# Designing a minibinder against a Lachnospiraceae excisionase family protein

The target is an excisionase family DNA-binding protein from Lachnospiraceae, or possibly one domain of it.

Target sequence: MKTVVNETIKKEVSNSALTMTMDDFIGYIGAGKHTANKIVEQAKAKIYIGRRVLINMEKVKDYLNDISE

The binding site includes the helical residues around Y28, the G30–G32 loop, a helix carrying T35, K38, I39 and Q42, and the C-terminal stretch from K61 to E69. The binder, 92 residues long, faces it with helices 2 and 3 and the loop between them.

Starting binder: MSKKKKKEIKKLLKKVLKLRKKFKKQLKKAAKKGKKAKKKIKRVKRLIILTELLIDILKDWLKRGKYDEDFFEFIVRIIKRIVKQVKKLEKQ

Computed backbone of the complex, before any changes:
């Protein structure tokens, strides 16, 4: 059922903090793919939920805050 | 992206390019002091890495014509913070 699957996915994302796919991350920051990959690698912001790879936006922001302080 | 925002992003890019130059000067000064400045060298190197990321982001925004307003405001906050960092380093 589409509705049941959507609610399960929604709960998983909420428990993983602010996470998104790499494509969504690229769209959010407005940067090109190369720039986005650099940020993610430097911030160590990849998370693994089962076989999926998501980007933890809180880790990205924490990294940028940390190195600017 | 509006013409006003585009001009604002170009101004920020010019500012970050100047900040990178200033941090590179601070790195050269700290490197001359040798091991006594190890902490400062590490700090300035991290700030240079940050300026490289910021330059890439700002250039991409100009090229693609897209940005998220909340993330833009976050990046502006980061830039303002490192302006303070260069002033602090220049006093040392």
């Amino acid at each position: 059922m589409k509705t049941v699957v959507n609610e399960t996915i929604k709960k998983e994302v909420s428990n993983s903090a602010l996470t998104m796919t790499m494509d969504d991350f690229i769209g959010y920051i407005g940067a090109g793919k190369h720039t986005a990959n650099k940020i993610v690698e430097q911030a160590k912001a990849k998370i693994y939920i089962g076989r999926r790879v998501l980007i933890n936006m809180e880790k990205v922001k924490d990294y940028l805050n940390d190195i600017s302080e | 992206m509006s013409k006003k925002k585009k001009k604002e992003i170009k101004k920020l890019l010019k500012k970050v390019l100047k900040l990178r130059k200033k941090f590179k000067k601070q790195l050269k000064k700290a490197a001359k002091k040798g091991k006594k400045a190890k902490k400062k060298i590490k700090r300035v190197k991290r700030l240079i890495i940050l300026t490289e990321l910021l330059i890439d982001i700002l250039k991409d925004w100009l090229k693609r014509g897209k940005y998220d307003e909340d993330f833009f405001e976050f990046i502006v906050r980061i830039i303002k913070r490192i302006v303070k960092q260069v002033k602090k380093l220049e006093k040392q």

Every structure here is modelled, and every verdict on binding comes from a calculated rating of the interface, not from an experiment. Each design is compared with the parent sequence, the best one so far. Residues belong to the binder unless marked as the target's.

## The faces of helices 2 and 3

What happens with F74L and I82T? On helix 3, F74 lies against target K61, L64 and N65, and I82 against target S68.

The design is a much poorer predicted binder. Both new side chains only graze their partners, and although L53 picks up target Y63, contacts with target Q42 and M57 disappear. The smaller residues probably leave this face underfilled.

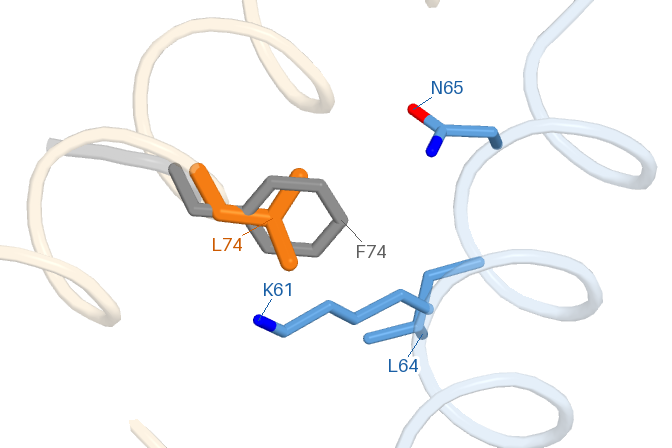
F74L beside target K61, L64 and N65, with the old side chain gray, the new one orange and target residues blue. Dashes in these pictures mark polar contacts in a single prediction; the description keeps to bonds found in a majority of the models.

How do R43L, L53E and I78A fare? On helix 2, R43 hydrogen-bonds to the backbone of target I67, S68 and E69, and L53 rests on target K38 and Q42. On helix 3, I78 meets target L64, N65 and S68.

The calculation strongly disfavors them and finds no reliable binding arrangement. Any could be responsible: leucine cannot make arginine's hydrogen bonds, glutamate puts charge in a packing position, and alanine has little reach.

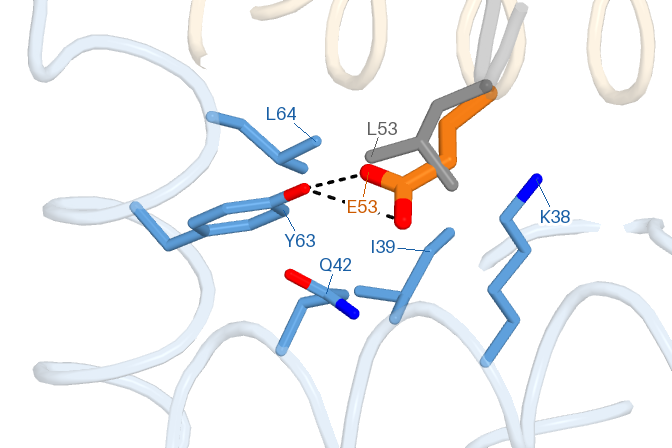
L53E with target K38, I39, Q42, Y63 and L64.

What follows from L53A, R64I and I75F? L53 contacts target K38 and Q42, and I75 brushes target L64. R64, late in helix 2, lies over target A31 and G32 and hydrogen-bonds to the target G30 backbone.

Predicted affinity decreases sharply, and the binder's placement becomes uncertain. Lost packing at 53 or crowding at 75 might explain this, but the changes cannot be separated.

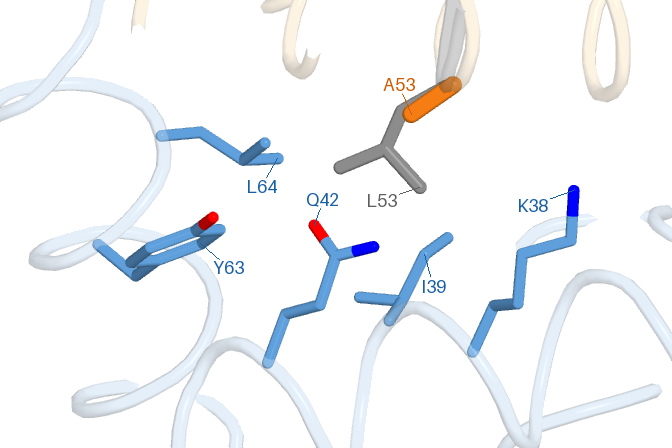
L53A, overlaid on the parent's pose, near target K38, I39, Q42, Y63 and L64.

How does the calculation treat R64K with F71Y? R64 covers the target's G30–G32 loop, while F71 on helix 3 sits against target Y28, I29 and M57.

This is a far poorer predicted binder, with no dependable model of the complex. Both changes are chemically modest, but tyrosine may push a hydroxyl into a nonpolar patch that offers it no partner.

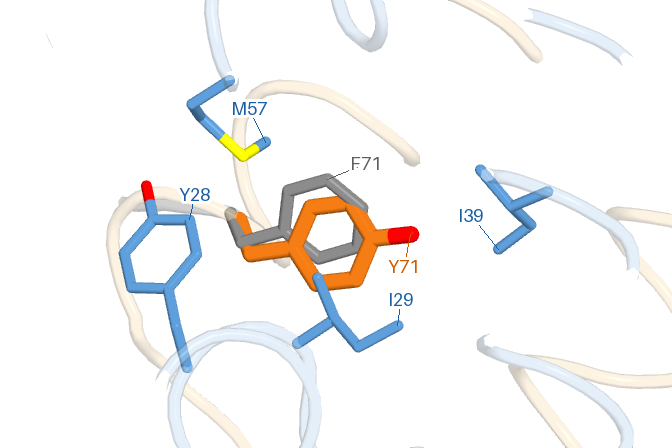
F71Y, overlaid on the parent's pose, among target Y28, I29, I39 and M57.

## Helix 2 and the flanking side chains

What do D56I and R81E do? D56, on helix 2, touches target T35 and forms a salt bridge with target K38. R81, on helix 3, hydrogen-bonds to target N65 and S68 and pairs with target E69.

The pair is heavily disfavored by the calculation, which cannot settle on a complex. A plausible cause is lost charge matching: isoleucine cannot pair with lysine, and glutamate would repel target E69.

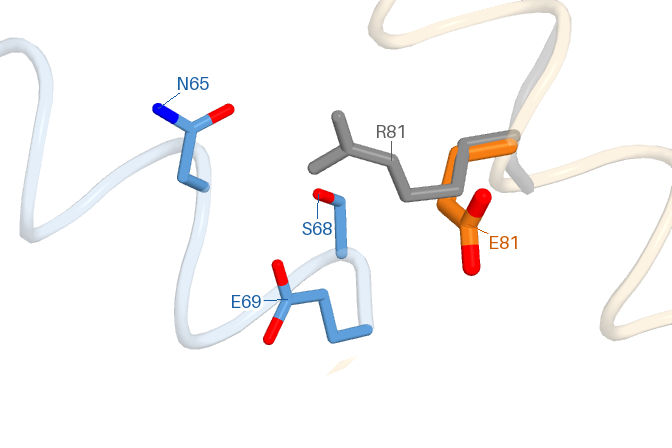
R81E, overlaid on the parent's pose, beside target N65, S68 and E69.

Where do R43P, R46H and L53A lead? Along helix 2, R43 bonds to the target's terminal backbone, R46 leans on target I67, and L53 meets target K38 and Q42.

Predicted affinity decreases steeply, and no trustworthy pose emerges. Proline may distort the helix, while histidine and alanine shorten side chains that reached the target.

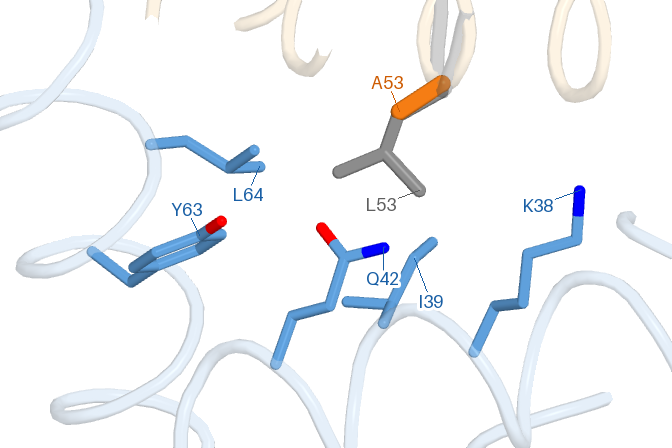
L53A, overlaid on the parent's pose, with target K38, I39, Q42, Y63 and L64.

What is the effect of L53V, D56Y and D68N? L53 and D56 flank target K38, also touching target Q42 and T35 respectively. D68, in the binder's loop, rests on target Y28.

The result is a much poorer predicted binder whose position is unresolved. Valine's shorter reach and the removal of the charge opposite target K38 are both possible causes.

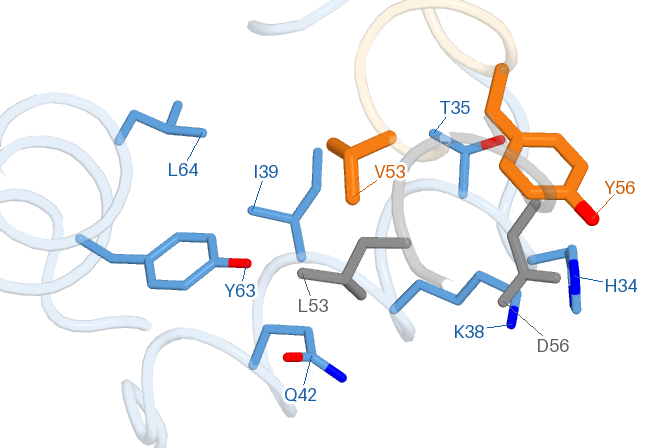
L53V and D56Y with target H34, T35, K38, I39, Q42, Y63 and L64.

## The target's C-terminus and the residues around Y28

How do R43W and F71V compare with the parent sequence? R43 bonds to the backbone of target I67 through E69, and F71 contacts target Y28, I29 and M57.

They are strongly disfavored by the calculation. W43 lies on target I67 and E69 without hydrogen-bonding, and V71 keeps target Y28 and I29 but misses M57. Contacts made by L53, R64 and D68 are also lost, suggesting a general loosening.

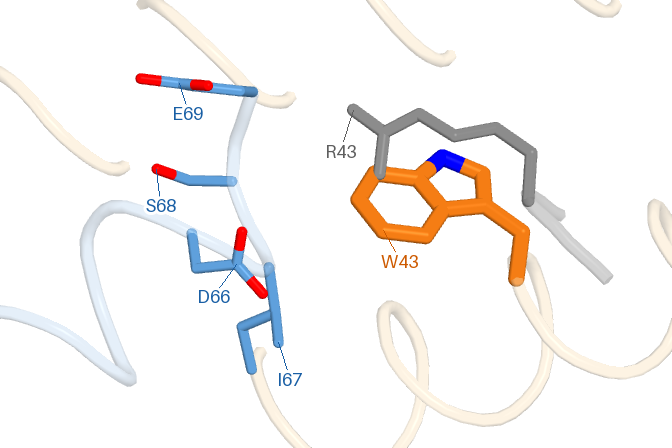
R43W beside target D66, I67, S68 and E69.

What comes of K63R and Q85R? K63 on helix 2 has no lasting target contact, and Q85 on helix 3 only skims target S68 and E69.

Predicted affinity increases, and this design becomes the parent sequence. R85 settles against target E69, while R63 just reaches target G32. R46 gains a bond to the target D66 backbone and L47 meets target S68, although R43 and R81 give up some contacts. A long, positive side chain probably suits the acidic terminus, but neither change is tested alone.

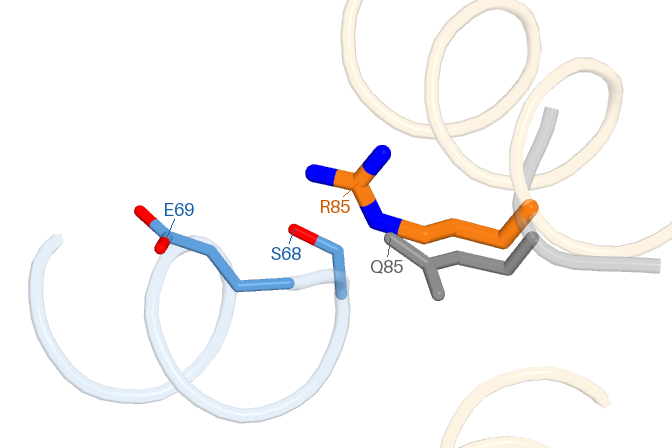
Q85R next to target S68 and E69.

What happens with L50F, D70S and F74N? L50, on helix 2, sits on target I67 and S68. On helix 3, D70 grazes target Y28, and F74 covers target K61, L64 and N65.

The calculation disfavors this design by a wide margin. F50 contacts target Y63, L64 and I67, but S70 makes no stable contact and N74 leaves its former partners, only brushing target Y28. As with F74L, losing the ring may leave a gap.

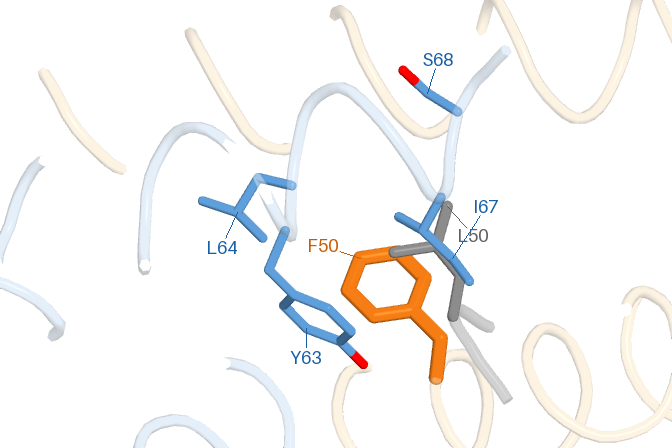
L50F among target Y63, L64, I67 and S68.

How do L53I, R81K and R85K fare? L53 touches target K38 and Q42, R81 hydrogen-bonds to target N65 and S68, and R85 lies on target E69.

The design is a poorer predicted binder. I53 shifts to target I39, and K85 stays on target E69. K81 still bonds to target N65 and S68 and forms a salt bridge with E69, but loses the bond to the N65 backbone. Side-chain shape seems to matter even when charge is preserved.

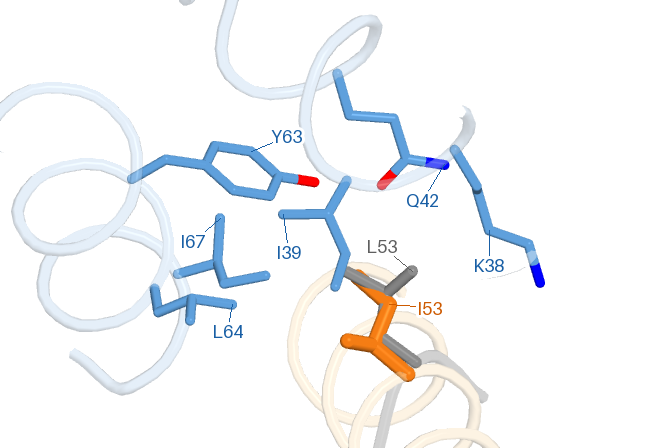
L53I with target K38, I39, Q42, Y63, L64 and I67.

What results from L47K and I82Y? L47 on helix 2 and I82 on helix 3 both rest against target S68.

Predicted affinity decreases. Y82 keeps that contact, and K47 bonds to the backbone of target I67 and E69. However, R43 and R46 lose their backbone bonds nearby, and F71 loses target M57. Despite gains at I49 and D68, the lysine may simply displace existing interactions.

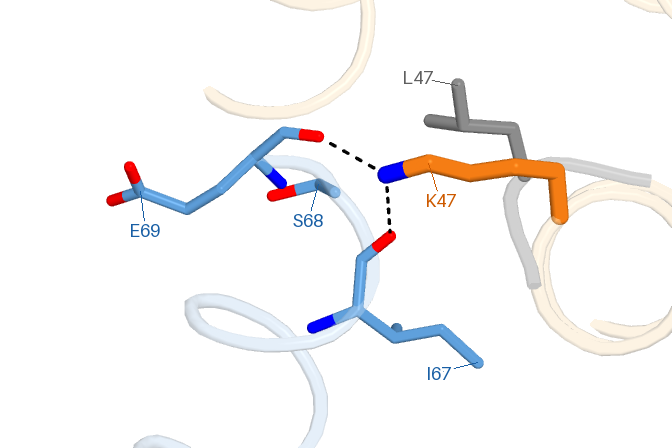
L47K beside target I67, S68 and E69.

## The loops and the length of helix 2

What do L12Y, D68F and K84R do? L12 on helix 1 and K84 on helix 3 have no regular target contact, while D68 touches target Y28.

Predicted affinity is essentially unchanged, so the parent sequence stays. Y12 and R84 remain off the interface. F68 spreads over target G27 and Y28, and D70 hydrogen-bonds to target Y28, yet these additions bring no net benefit.

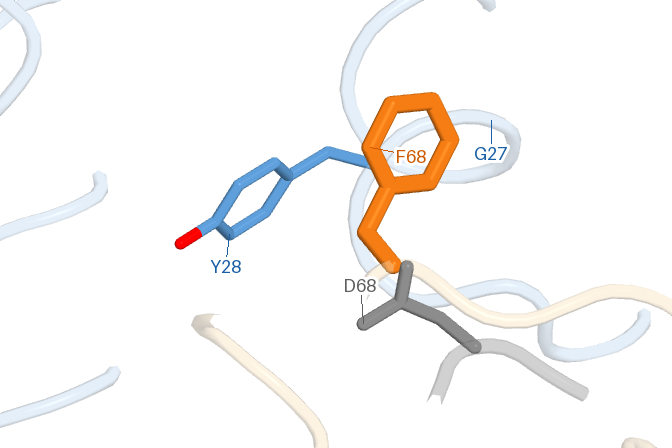
D68F with target G27 and Y28.

How does the calculation judge R46Y with D56W? R46 bonds to the target D66 backbone and leans on target I67, and D56 contacts target T35 and pairs with target K38.

It disfavors them strongly and yields no convincing complex. Bulky rings may fit these polar positions badly. Isoleucine, tyrosine and tryptophan at 56 all appear in designs with large predicted losses, though always alongside other changes.

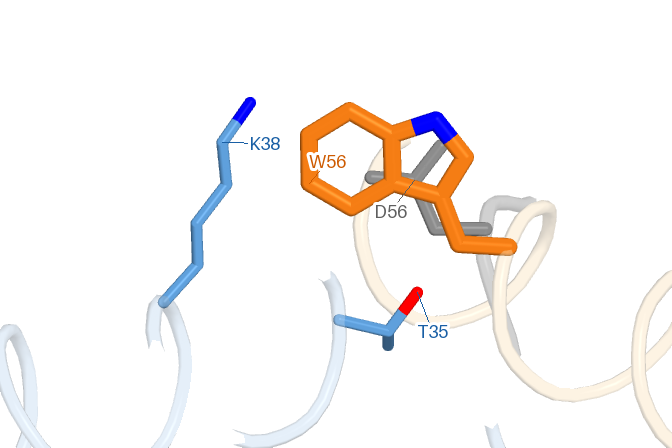
D56W beside target T35 and K38.

What follows from I49Q and D68Y? I49, on helix 2, lightly touches target Q42 and Y63, and D68 lies on target Y28.

The calculation rates this design about level with the parent sequence, which is kept. Q49 hydrogen-bonds to target Q42, and Y68 stays on target Y28. R64 gains a backbone bond to target A31 while R46 loses its bond to target D66, so the effects may cancel.

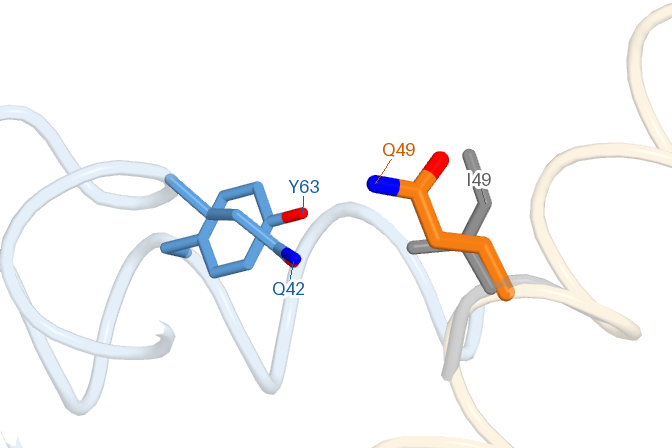
I49Q near target Q42 and Y63.

Where do I49P and R64Y lead? I49 skims target Q42 and Y63, while R64 bonds to the target G30 backbone and covers target A31 and G32.

Predicted affinity holds roughly steady, and neither change is adopted. P49 has no persistent contact, and the contacts do not explain why this helix tolerates proline. Y64 still covers target A31 and G32 without the hydrogen bond, so arginine seems dispensable here. That points suspicion toward the changes that accompanied R64I and R64K.

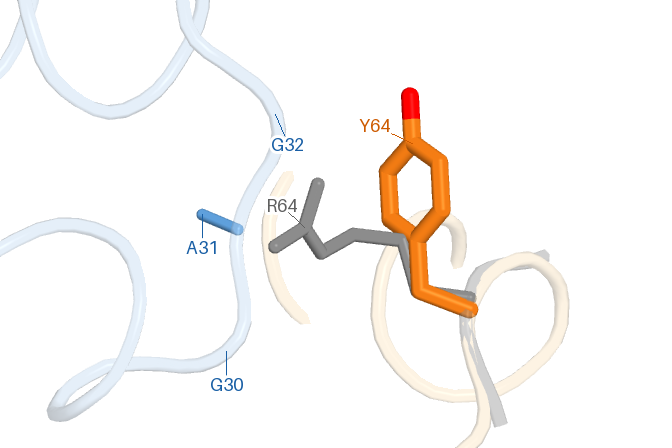
R64Y, with the parent overlaid on the new pose, beside target G30, A31 and G32.

What is the effect of K10E, D60G and W61Q? K10, on helix 1, makes no sustained target contact. On helix 2, D60 touches target A31 and hydrogen-bonds to target T35 and the G32 backbone. W61 lies on target G30 and bonds to the target I29 backbone.

This design is a better predicted binder and becomes the parent sequence. E10 stays off the interface, and G60 only grazes target G30 and A31. Q61 keeps tryptophan's contacts and adds a backbone-to-backbone bond with target G30. D68 makes a similar bond with target Y28, and L53 trades target Q42 for I39. Smaller residues may let the backbones approach more closely, outweighing the bonds lost at 60 and 64, but no single change can be credited.

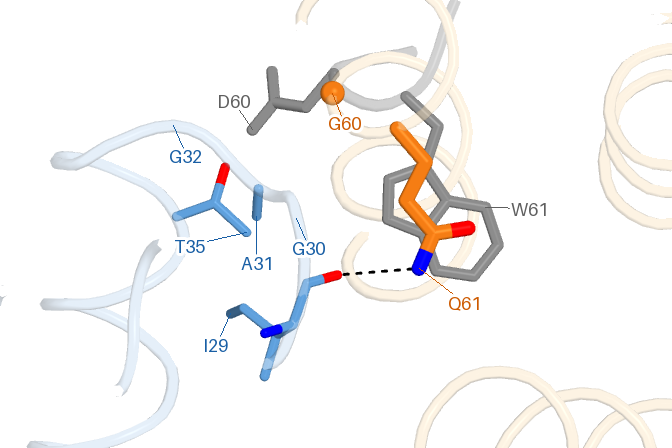
W61Q and D60G with target I29, G30, A31, G32 and T35.

## The interface as a whole

The best design carries K63R, Q85R, K10E, D60G and W61Q. It is a better predicted binder than the starting design, and its interface is modelled with confidence.

Final binder: MSKKKKKEIEKLLKKVLKLRKKFKKQLKKAAKKGKKAKKKIKRVKRLIILTELLIDILKGQLRRGKYDEDFFEFIVRIIKRIVKRVKKLEKQ

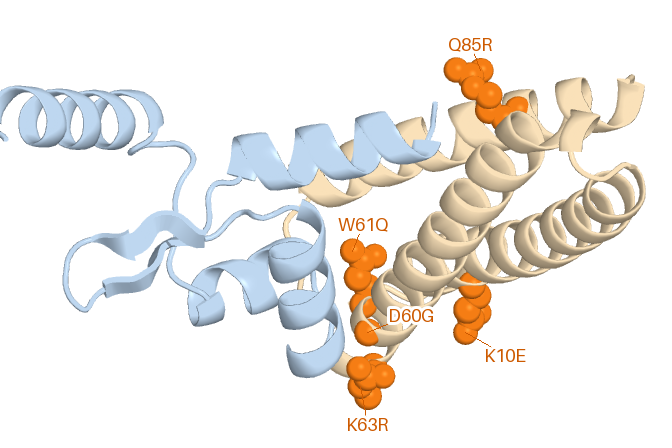
The final complex, with the target pale blue, the binder pale orange and side chains that differ from the start as orange spheres.

Because the changes come in groups, the lesson for each position is an inference. The predictions favor a nonpolar center: F71 on target Y28 and I29, F74 on target K61, L64 and N65, and L53 and I57 on target I39. L47, L50, I78 and I82 surround target S68.

Around that center, they favor arginines at 43, 46, 81 and 85 facing the target's acidic C-terminal stretch, and aspartate at 56 opposite target K38. Against the target's G30–G32 loop, they favor glycine at 60 with glutamine at 61, leaving room for backbone hydrogen bonding. Positions 49, 64 and 68 accept some quite different side chains with little predicted effect.

The calculations argue against shrinking or adding polarity to F71 and F74, replacing L53, removing the charge at 56, or replacing the arginines at the target's C-terminus.